Side-chain swaps in a nanobody designed against a hemerythrin-like protein

Target, a hemerythrin-like domain-containing protein from Alphaproteobacteria: MDIYERIKKDHDDAREVMKKLKETTARAEKTRTELFTKFKLDMWAHHKVEEAVFYSYLRDDTKMSEDSYEALNEHHVANGLLEELDTFPVTSEEWGVKFGALSELIEHHMDEEEEDFFPKARKILSKEQADLIGDRFDARKKVVLAAIMPIDEDEVKAA

Starting nanobody (VHH): QVQLQESGGGLVQPGGSLRLSCAASGLTLSINVMSWYRQAPGKERELVATTLNVGGRTQYADSVKGRFTISRDNAKNTVSLQMNSLKPEDTAVYYCNLRLFYFSGDRNYWGQGTQVTVSS

A model of the two together, with the target as the first chain:
């Protein structure tokens, strides 16, 4: 999978989880808690990996330096709203309204990335480079996710 | 602020059972890992069991597999450790640990510990 297909796969997974969350009511506390915590893990990993292997690669090219910083700022805003939502009960009206606004912001970011950022990146990156960055995305995501569970010191050092 | 309270320790005969509990207060709905560690006198603290609040993933130290079961109640922010078939080697202070994962960094919290003694 090249980097564009790989990122779009994560975006489609996020769209599905956001849709399910928007379909819940405040009465669905268990379902909201499970879906929202999954959504946060998915977005946490996606943002960290995308920034590390995709945006960093393009940021040093002056043609996409501004686009890359804009994308980073959009991640920063989304990350802040995700963490702010941690302070509200999922059963509160405030949570529901804030999640709705966050969802619109994330969907807009993902749409603009796929429709505008990717075509620009294709003019800079060869197919071979896009394939390599896609492989790096997969490898980096495994490392990022593995770091969440505590592992004994010998297992950590062996990696 | 986040605080952890362990309970359920005590004295038990070899082959017996205990259930440890850890309640977290002040916890937000963050990505988190709750774990049990133990420390015997003169030894380093070691991981016993761990669980992630996403996907139900668990891990156990080899020395407790099949005997200990970690479970969590996310609604109550409580993790439990069911300890069966206890051995003198399980004698230690058991600590609850919480790791929270934020985009800005992770946070790490420890309980005060609860003593488990298997046959004095």
């Amino acid at each position: 999978m090249d980097i564009y297909e790989r990122i779009k796969k994560d975006h489609d997974d996020a769209r599905e989880v956001m849709k399910k969350l928007k379909e819940t009511t405040a009465r669905a506390e268990k379902t909201r808690t499970e879906l929202f915590t999954k959504f946060k893990l998915d977005m946490w990993a996606h943002h960290k990996v995308e920034e590390a292997v995709f945006y960093s690669y393009l940021r040093d090219d002056t043609k996409m330096s501004e686009d890359s910083y804009e994308a980073l700022n959009e991640h920063h805003v989304a990350n802040g709203l995700l963490e702010e939502l941690d302070t509200f009960p999922v059963t509160s009206e405030e949570w529901g309204v804030k999640f709705g606004a966050l969802s619109e912001l994330i969907e807009h970011h993902m749409d603009e990335e796929e429709e505008d950022f990717f075509p620009k990146a294709r003019k800079i990156l060869s197919k071979e480079q896009a394939d390599l960055i896609g492989d790096r995305f997969d490898a980096r995501k495994k490392v990022v996710l593995a770091a969440i569970m505590p592992i004994d010191e010998d297992e950590v050092k062996a990696a | 602020q986040v605080q952890l309270q362990e309970s359920g320790g005590g004295l038990v005969q070899p082959g017996g059972s205990l259930r440890l509990s850890c309640a977290a207060s002040g916890l937000t709905l963050s990505i988190n890992v709750m774990s049990w560690y133990r420390q015997a006198p003169g030894k380093e603290r070691e991981l016993v069991a761990t669980t992630l609040n996403v996907g139900g993933r668990t891990q156990y130290a080899d020395s407790v597999k099949g005997r200990f079961t970690i479970s969590r109640d996310n609604a109550k922010n409580t993790v439990s450790l069911q300890m069966n078939s206890l051995k003198p080697e399980d004698t230690a202070v058991y600590y609850c640990n919480l790791r929270l994962f934020y985009f800005s960094g992770d946070r790490n919290y420890w309980g005060q510990g609860t003593q488990v003694t298997v046959s004095s």

The site is mostly helical. The nanobody's CDR1 and CDR2 meet the target's T33–W44 stretch, CDR3 lies against target W44 and N79–E83, and all three loops touch target I148–P150. Numbering is sequential along each chain, with no antibody scheme, and residues belong to the nanobody unless assigned to the target. All structures and binding effects here come from computed models of the complex, and none is measured. Each round is compared with the baseline, the best design up to that point.

Round 1. R57K/F103Y alters CDR2, where R57 rests on target M149, and CDR3, where F103 sits among target M43, W44, N79, L82 and E83. The pair is predicted to bind more tightly and becomes the baseline. K57 only grazes M149, while Y103 shifts toward target H75, hydrogen-bonds to target E51 and H76, and adds a backbone bond to target K48. A hydroxyl that finds polar partners plausibly helps, though the swaps are not tested separately.

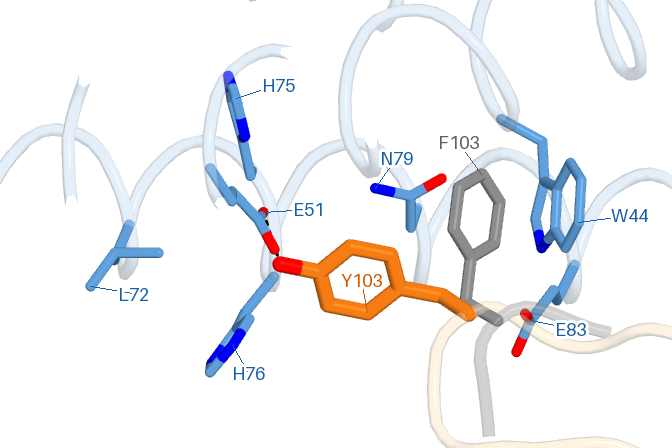
F103Y near target W44, E51, H75, H76 and N79, with the old side chain gray, the new one orange and target residues blue. The close-ups each come from a single predicted structure, whose polar contacts are dashed; the text counts only contacts that most of the models share.

Round 2. L29Y replaces a CDR1 leucine that lies on target T33 and T37 and makes a backbone hydrogen bond to target K40. The predicted effect is negative. Y29 touches target E83 instead, and although S30 picks up K40, I31 loses target W44 and V54 loses target L41. In this setting the larger ring seems to displace its neighbors.

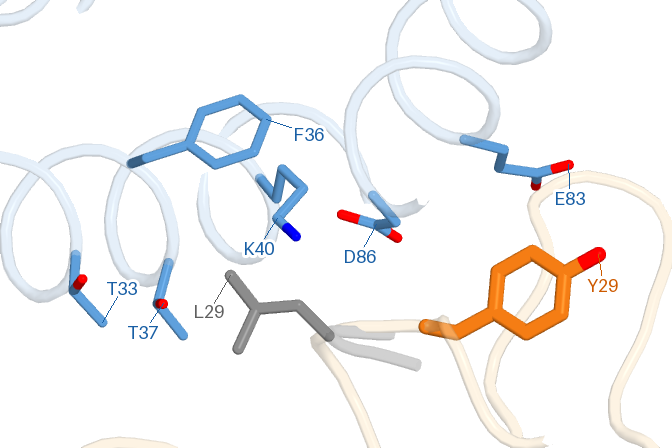
L29Y with target T33, T37, K40 and E83.

Round 3. L52I changes a CDR2 residue in marginal contact with target L41, I148 and M149. The variant ranks lower. I52 settles against I148 and M149, and R99 gains a hydrogen bond to the I148 backbone, so the contacts do not explain the decline.

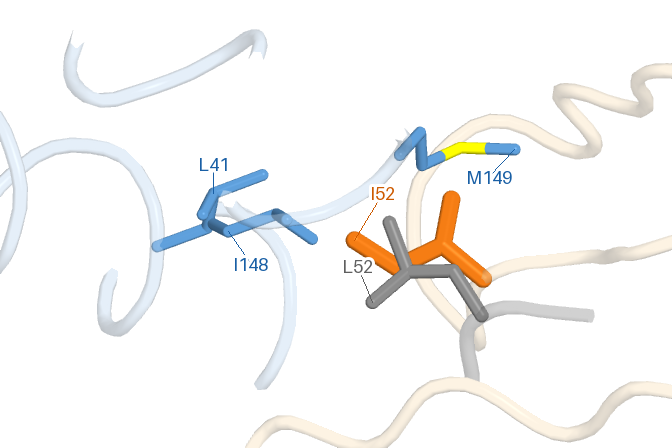
L52I with target L41, I148 and M149.

Round 4. T51F puts a ring at a CDR2 position that just brushes target M149. Predicted binding is about the same, and the baseline stays. F51 makes no consistent contact, suggesting that its bulk adds nothing to the interface.

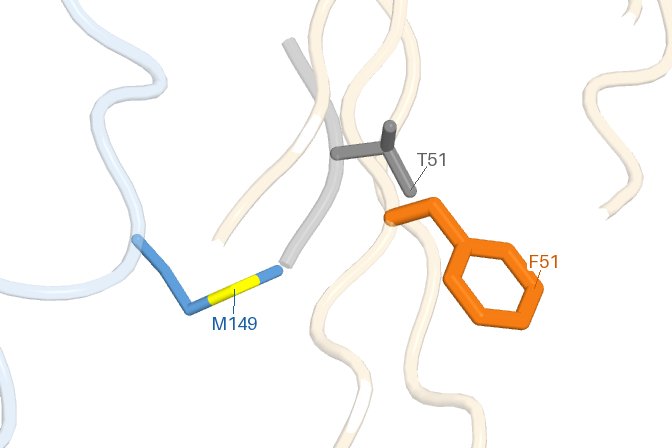
T51F beside target M149.

Round 5. Y102R exchanges a CDR3 tyrosine lying against target E83 for a positive side chain. It is predicted to bind more weakly. R102 hardly reaches target W44 or E83, and Y103 loses its backbone bond to target K48, although S30 and S104 gain hydrogen bonds to target D86 and E83, respectively. The ring's flat surface appears more useful here than an opposite charge.

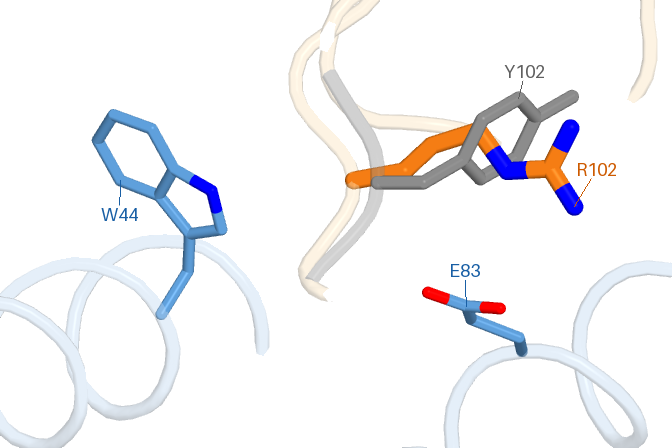
Y102R with target W44 and E83.

Round 6. F101I removes a CDR3 ring that touches target W44 and I148. The swap is predicted to stabilize the complex and is carried forward. I101 keeps only W44, while T50 gains target P150 and framework Y37 reaches target V156. The smaller side chain may let the nanobody sit closer to the target's C-terminal segment. That apparently outweighs bringing E46 near the like-charged target E153 and losing both the I31 contact with W44 and the Y103 bond to target H76.

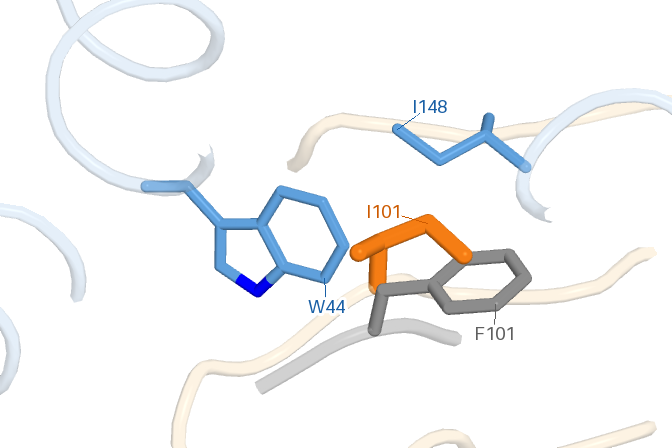
F101I with target W44 and I148.

Round 7. L29A/Y102W shrinks L29, which holds target K40 through a backbone bond, and enlarges Y102, which leans on target E83. This design is predicted to bind worse. Both contacts survive, and E46 even moves away from target E153. The contacts offer no clear cause, and either swap could be responsible.

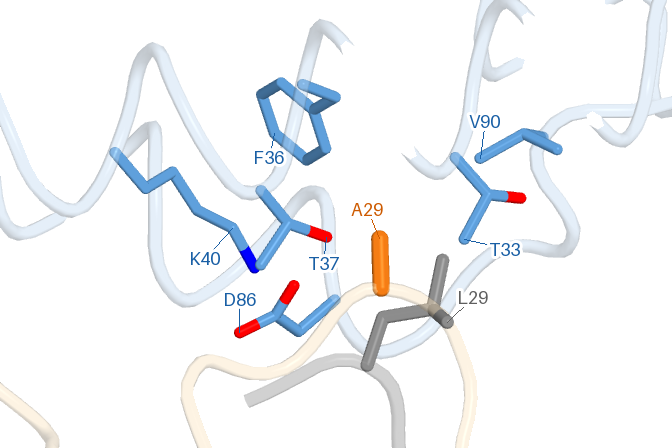
L29A with target T33, F36, K40, D86 and V90.

Round 8. T28G strips the side chain from a CDR1 threonine resting on target D86. The design ranks higher and becomes the baseline. G28 itself makes little contact, but L29 now nestles against target F36, D86 and V90. Glycine's small size and backbone freedom probably let its neighbor reach this largely hydrophobic patch.

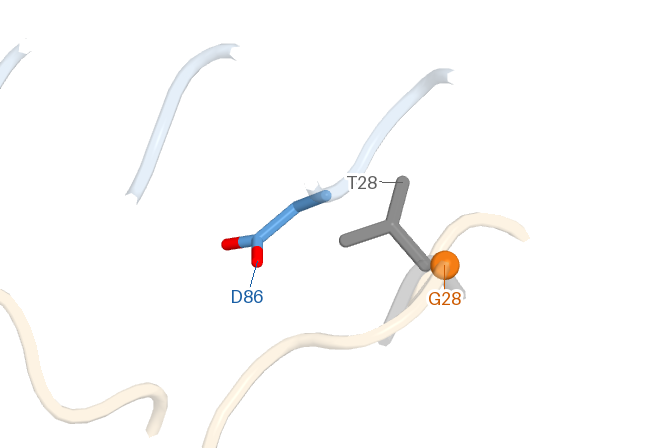
T28G beside target D86.

Round 9. L29V/Y102N/Y103W changes three interface residues. L29 covers target F36, D86 and V90, Y102 touches target E83, and Y103 runs from target W44 to N79, with a hydrogen bond to target E51. The predicted effect is strongly negative. Of the patch, V29 retains only F36, and N102 is nearly out of contact. W103 hydrogen-bonds to N79 but gives up target K48, E51, H75 and H76. Losses in both loops probably add up, though no single swap can be blamed.

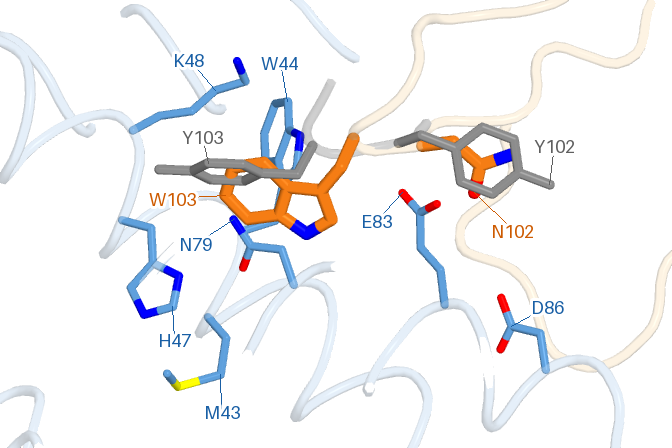
Y103W and Y102N with target W44, H47, K48, N79 and E83.

Round 10. L29Y/S30Q/D106E alters L29 on the target's F36/D86/V90 patch, S30 at the fringe of target K40 and D86, and D106, a CDR3 residue with no lasting contact. The combination is predicted to bind better and is kept as the baseline. Y29 extends to target T33 and P89 and hydrogen-bonds to the V90 backbone. Q30 lies on D86 and bonds to it through the backbone, while E106 stays clear of the target. I31 and Y102 engage target W44 as Y103 lets go of it. The contrast with round 2 suggests that tyrosine needs a suitably arranged loop, perhaps supplied by G28 or Q30, but its own share of the gain is not isolated.

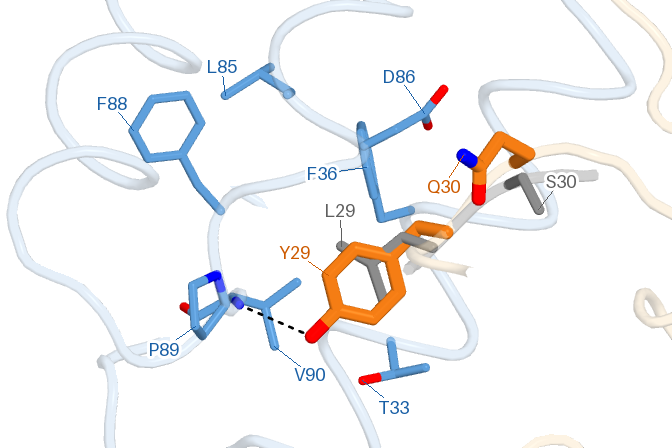
L29Y and S30Q with target T33, F36, D86, P89 and V90.

Round 11. Y102R/Y103F replaces Y102, which contacts target W44 and E83, and removes the hydroxyl from Y103, which bonds to target E51 and H76. Together they are predicted to destabilize the complex. R102 again makes little contact, and F103 returns to the area around target M43, W44 and L82 without those polar bonds. Y29 also trades its backbone bond with target D86 for one to target K40. Since Y102R ranks lower by itself in round 5, the cost of the hydroxyl remains uncertain.

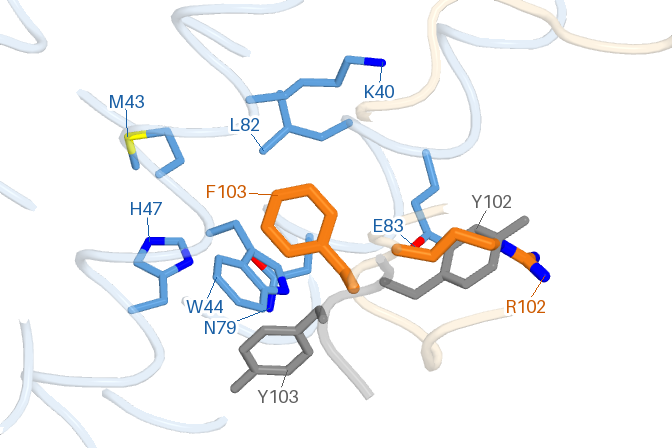
Y103F and Y102R with target M43, W44, N79, L82 and E83.

Round 12. Y102F takes the hydroxyl off Y102, which rests on target E83 and has a backbone bond to target W44. The ranking is essentially unchanged, and Y102 is retained. F102 preserves both contacts, so the hydroxyl seems dispensable here.

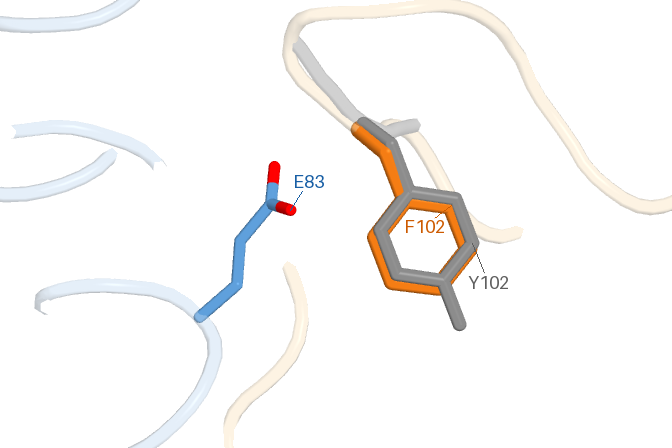
Y102F beside target E83.

Round 13. G28F introduces a large side chain where glycine only skims target D86. Weaker binding is predicted. F28 makes no better contact, and Y29 swaps its backbone bond with D86 for one to target K40, while Q59 gains target D152. As with the original threonine, a side chain here may keep CDR1 from its preferred seating.

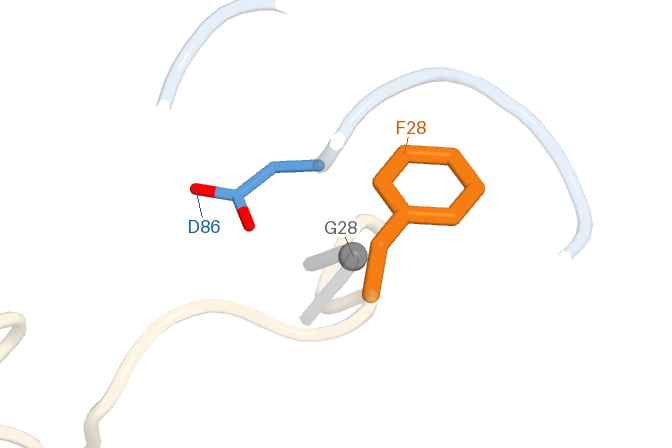
G28F beside target D86.

Round 14. Y103R replaces the tyrosine that lies along target H75, H76 and N79 and bonds to target E51. The variant ranks far lower. No reliable binding pose emerges, so its contacts cannot be read. A flexible, charged chain presumably cannot stand in for the ring, even with glutamates nearby.

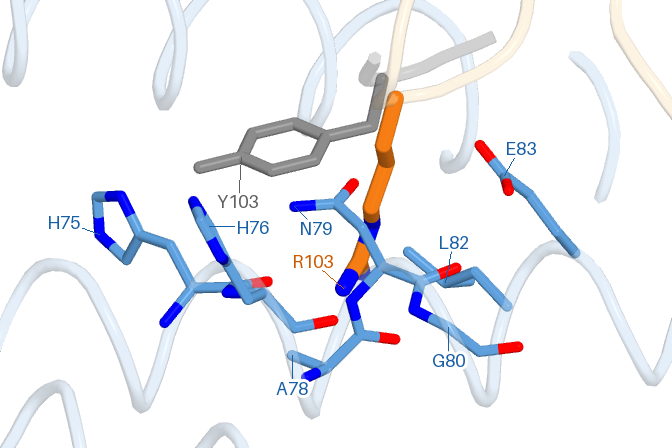
Y103R, overlaid on the baseline pose, with target H75, H76, N79 and E83.

Round 15. V54R/Y103E places charges at CDR2's V54, which sits on target T37, K38 and L41, and at Y103, which is bonded to target E51, H76 and E83. The pair is predicted to bind much more weakly, and the model cannot place the nanobody with confidence. Either swap could suffice, since each replaces a packing side chain and would bring like charges together, R54 with K38 and E103 with E51 and E83.

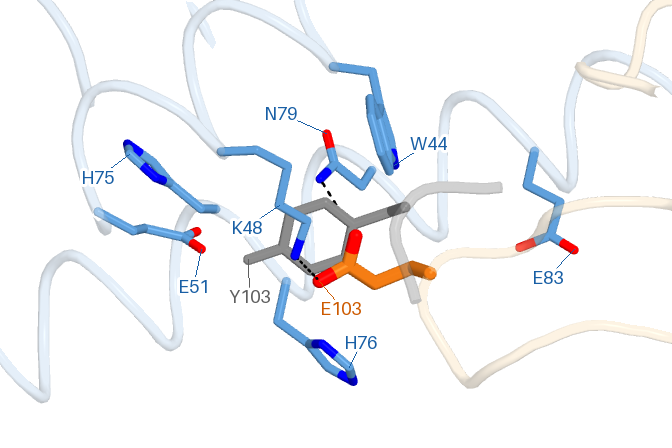
Y103E with target K48, E51, H76 and E83.

Round 16. Y29D/T51Y alters Y29, spread over target T33, F36, D86, P89 and V90, and T51, at the edge of target M149. The predicted effect is large and negative, with no dependable pose. Because a ring at position 51 is tolerated in round 4, D29 is the likelier cause. It would put a short acid on a hydrophobic patch beside the acidic D86.

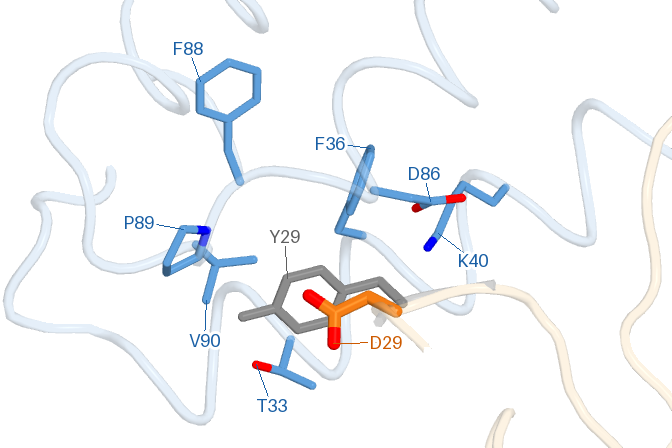
Y29D with target T33, F36, D86, P89 and V90.

Round 17. V33T/Y102T substitutes threonine for CDR1's V33, which touches target I148 and M149, and for Y102, which touches target W44 and E83. The design is predicted to bind worse. T33 of the nanobody keeps only I148, and T102 keeps its backbone bond to W44 but loses E83. L52 also leaves M149, while I101 gains I148. Reduced nonpolar packing at either position could account for the result.

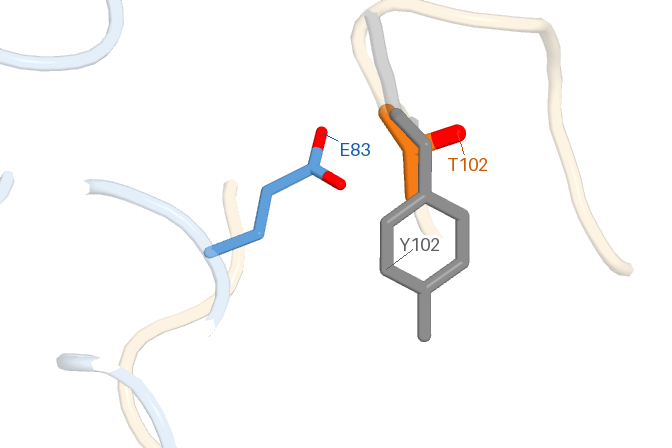
Y102T beside target E83.

The best design overall comes from round 10 and carries T28G/L29Y/S30Q/R57K/F101I/F103Y/D106E. It ranks far higher than the starting nanobody, and its interface is predicted with confidence.

Final sequence: QVQLQESGGGLVQPGGSLRLSCAASGLGYQINVMSWYRQAPGKERELVATTLNVGGKTQYADSVKGRFTISRDNAKNTVSLQMNSLKPEDTAVYYCNLRLIYYSGERNYWGQGTQVTVSS

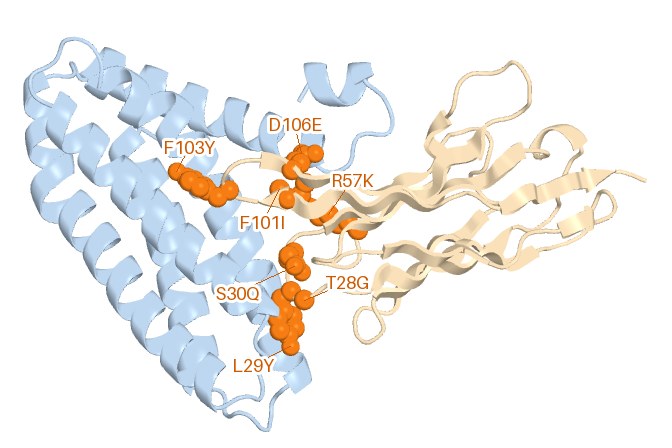
The final complex, with the target pale blue, the nanobody pale orange and the side chains that differ from the start as orange spheres.

For this target, the predictions favor two tyrosine anchors. Y103 lays its ring along target H75, H76 and N79 and hydrogen-bonds to target E51 and H76. Y29 covers the patch around target F36, P89 and V90, a fit seen with glycine at 28 and glutamine at 30. Between the anchors, position 102 does best with tyrosine or phenylalanine against target E83, and position 101 prefers isoleucine to phenylalanine beside target W44. Aliphatic residues supply much of the remaining contact: I31 and V54 around target L41, and V33, L52 and framework L47 along target I148–I151. The predictions argue against bulk at 28, isoleucine at 52 and arginine at 102 or 103. From combined swaps only, they also caution against small or acidic residues at 29, polar ones at 33, charge at 54, and tryptophan or glutamate at 103.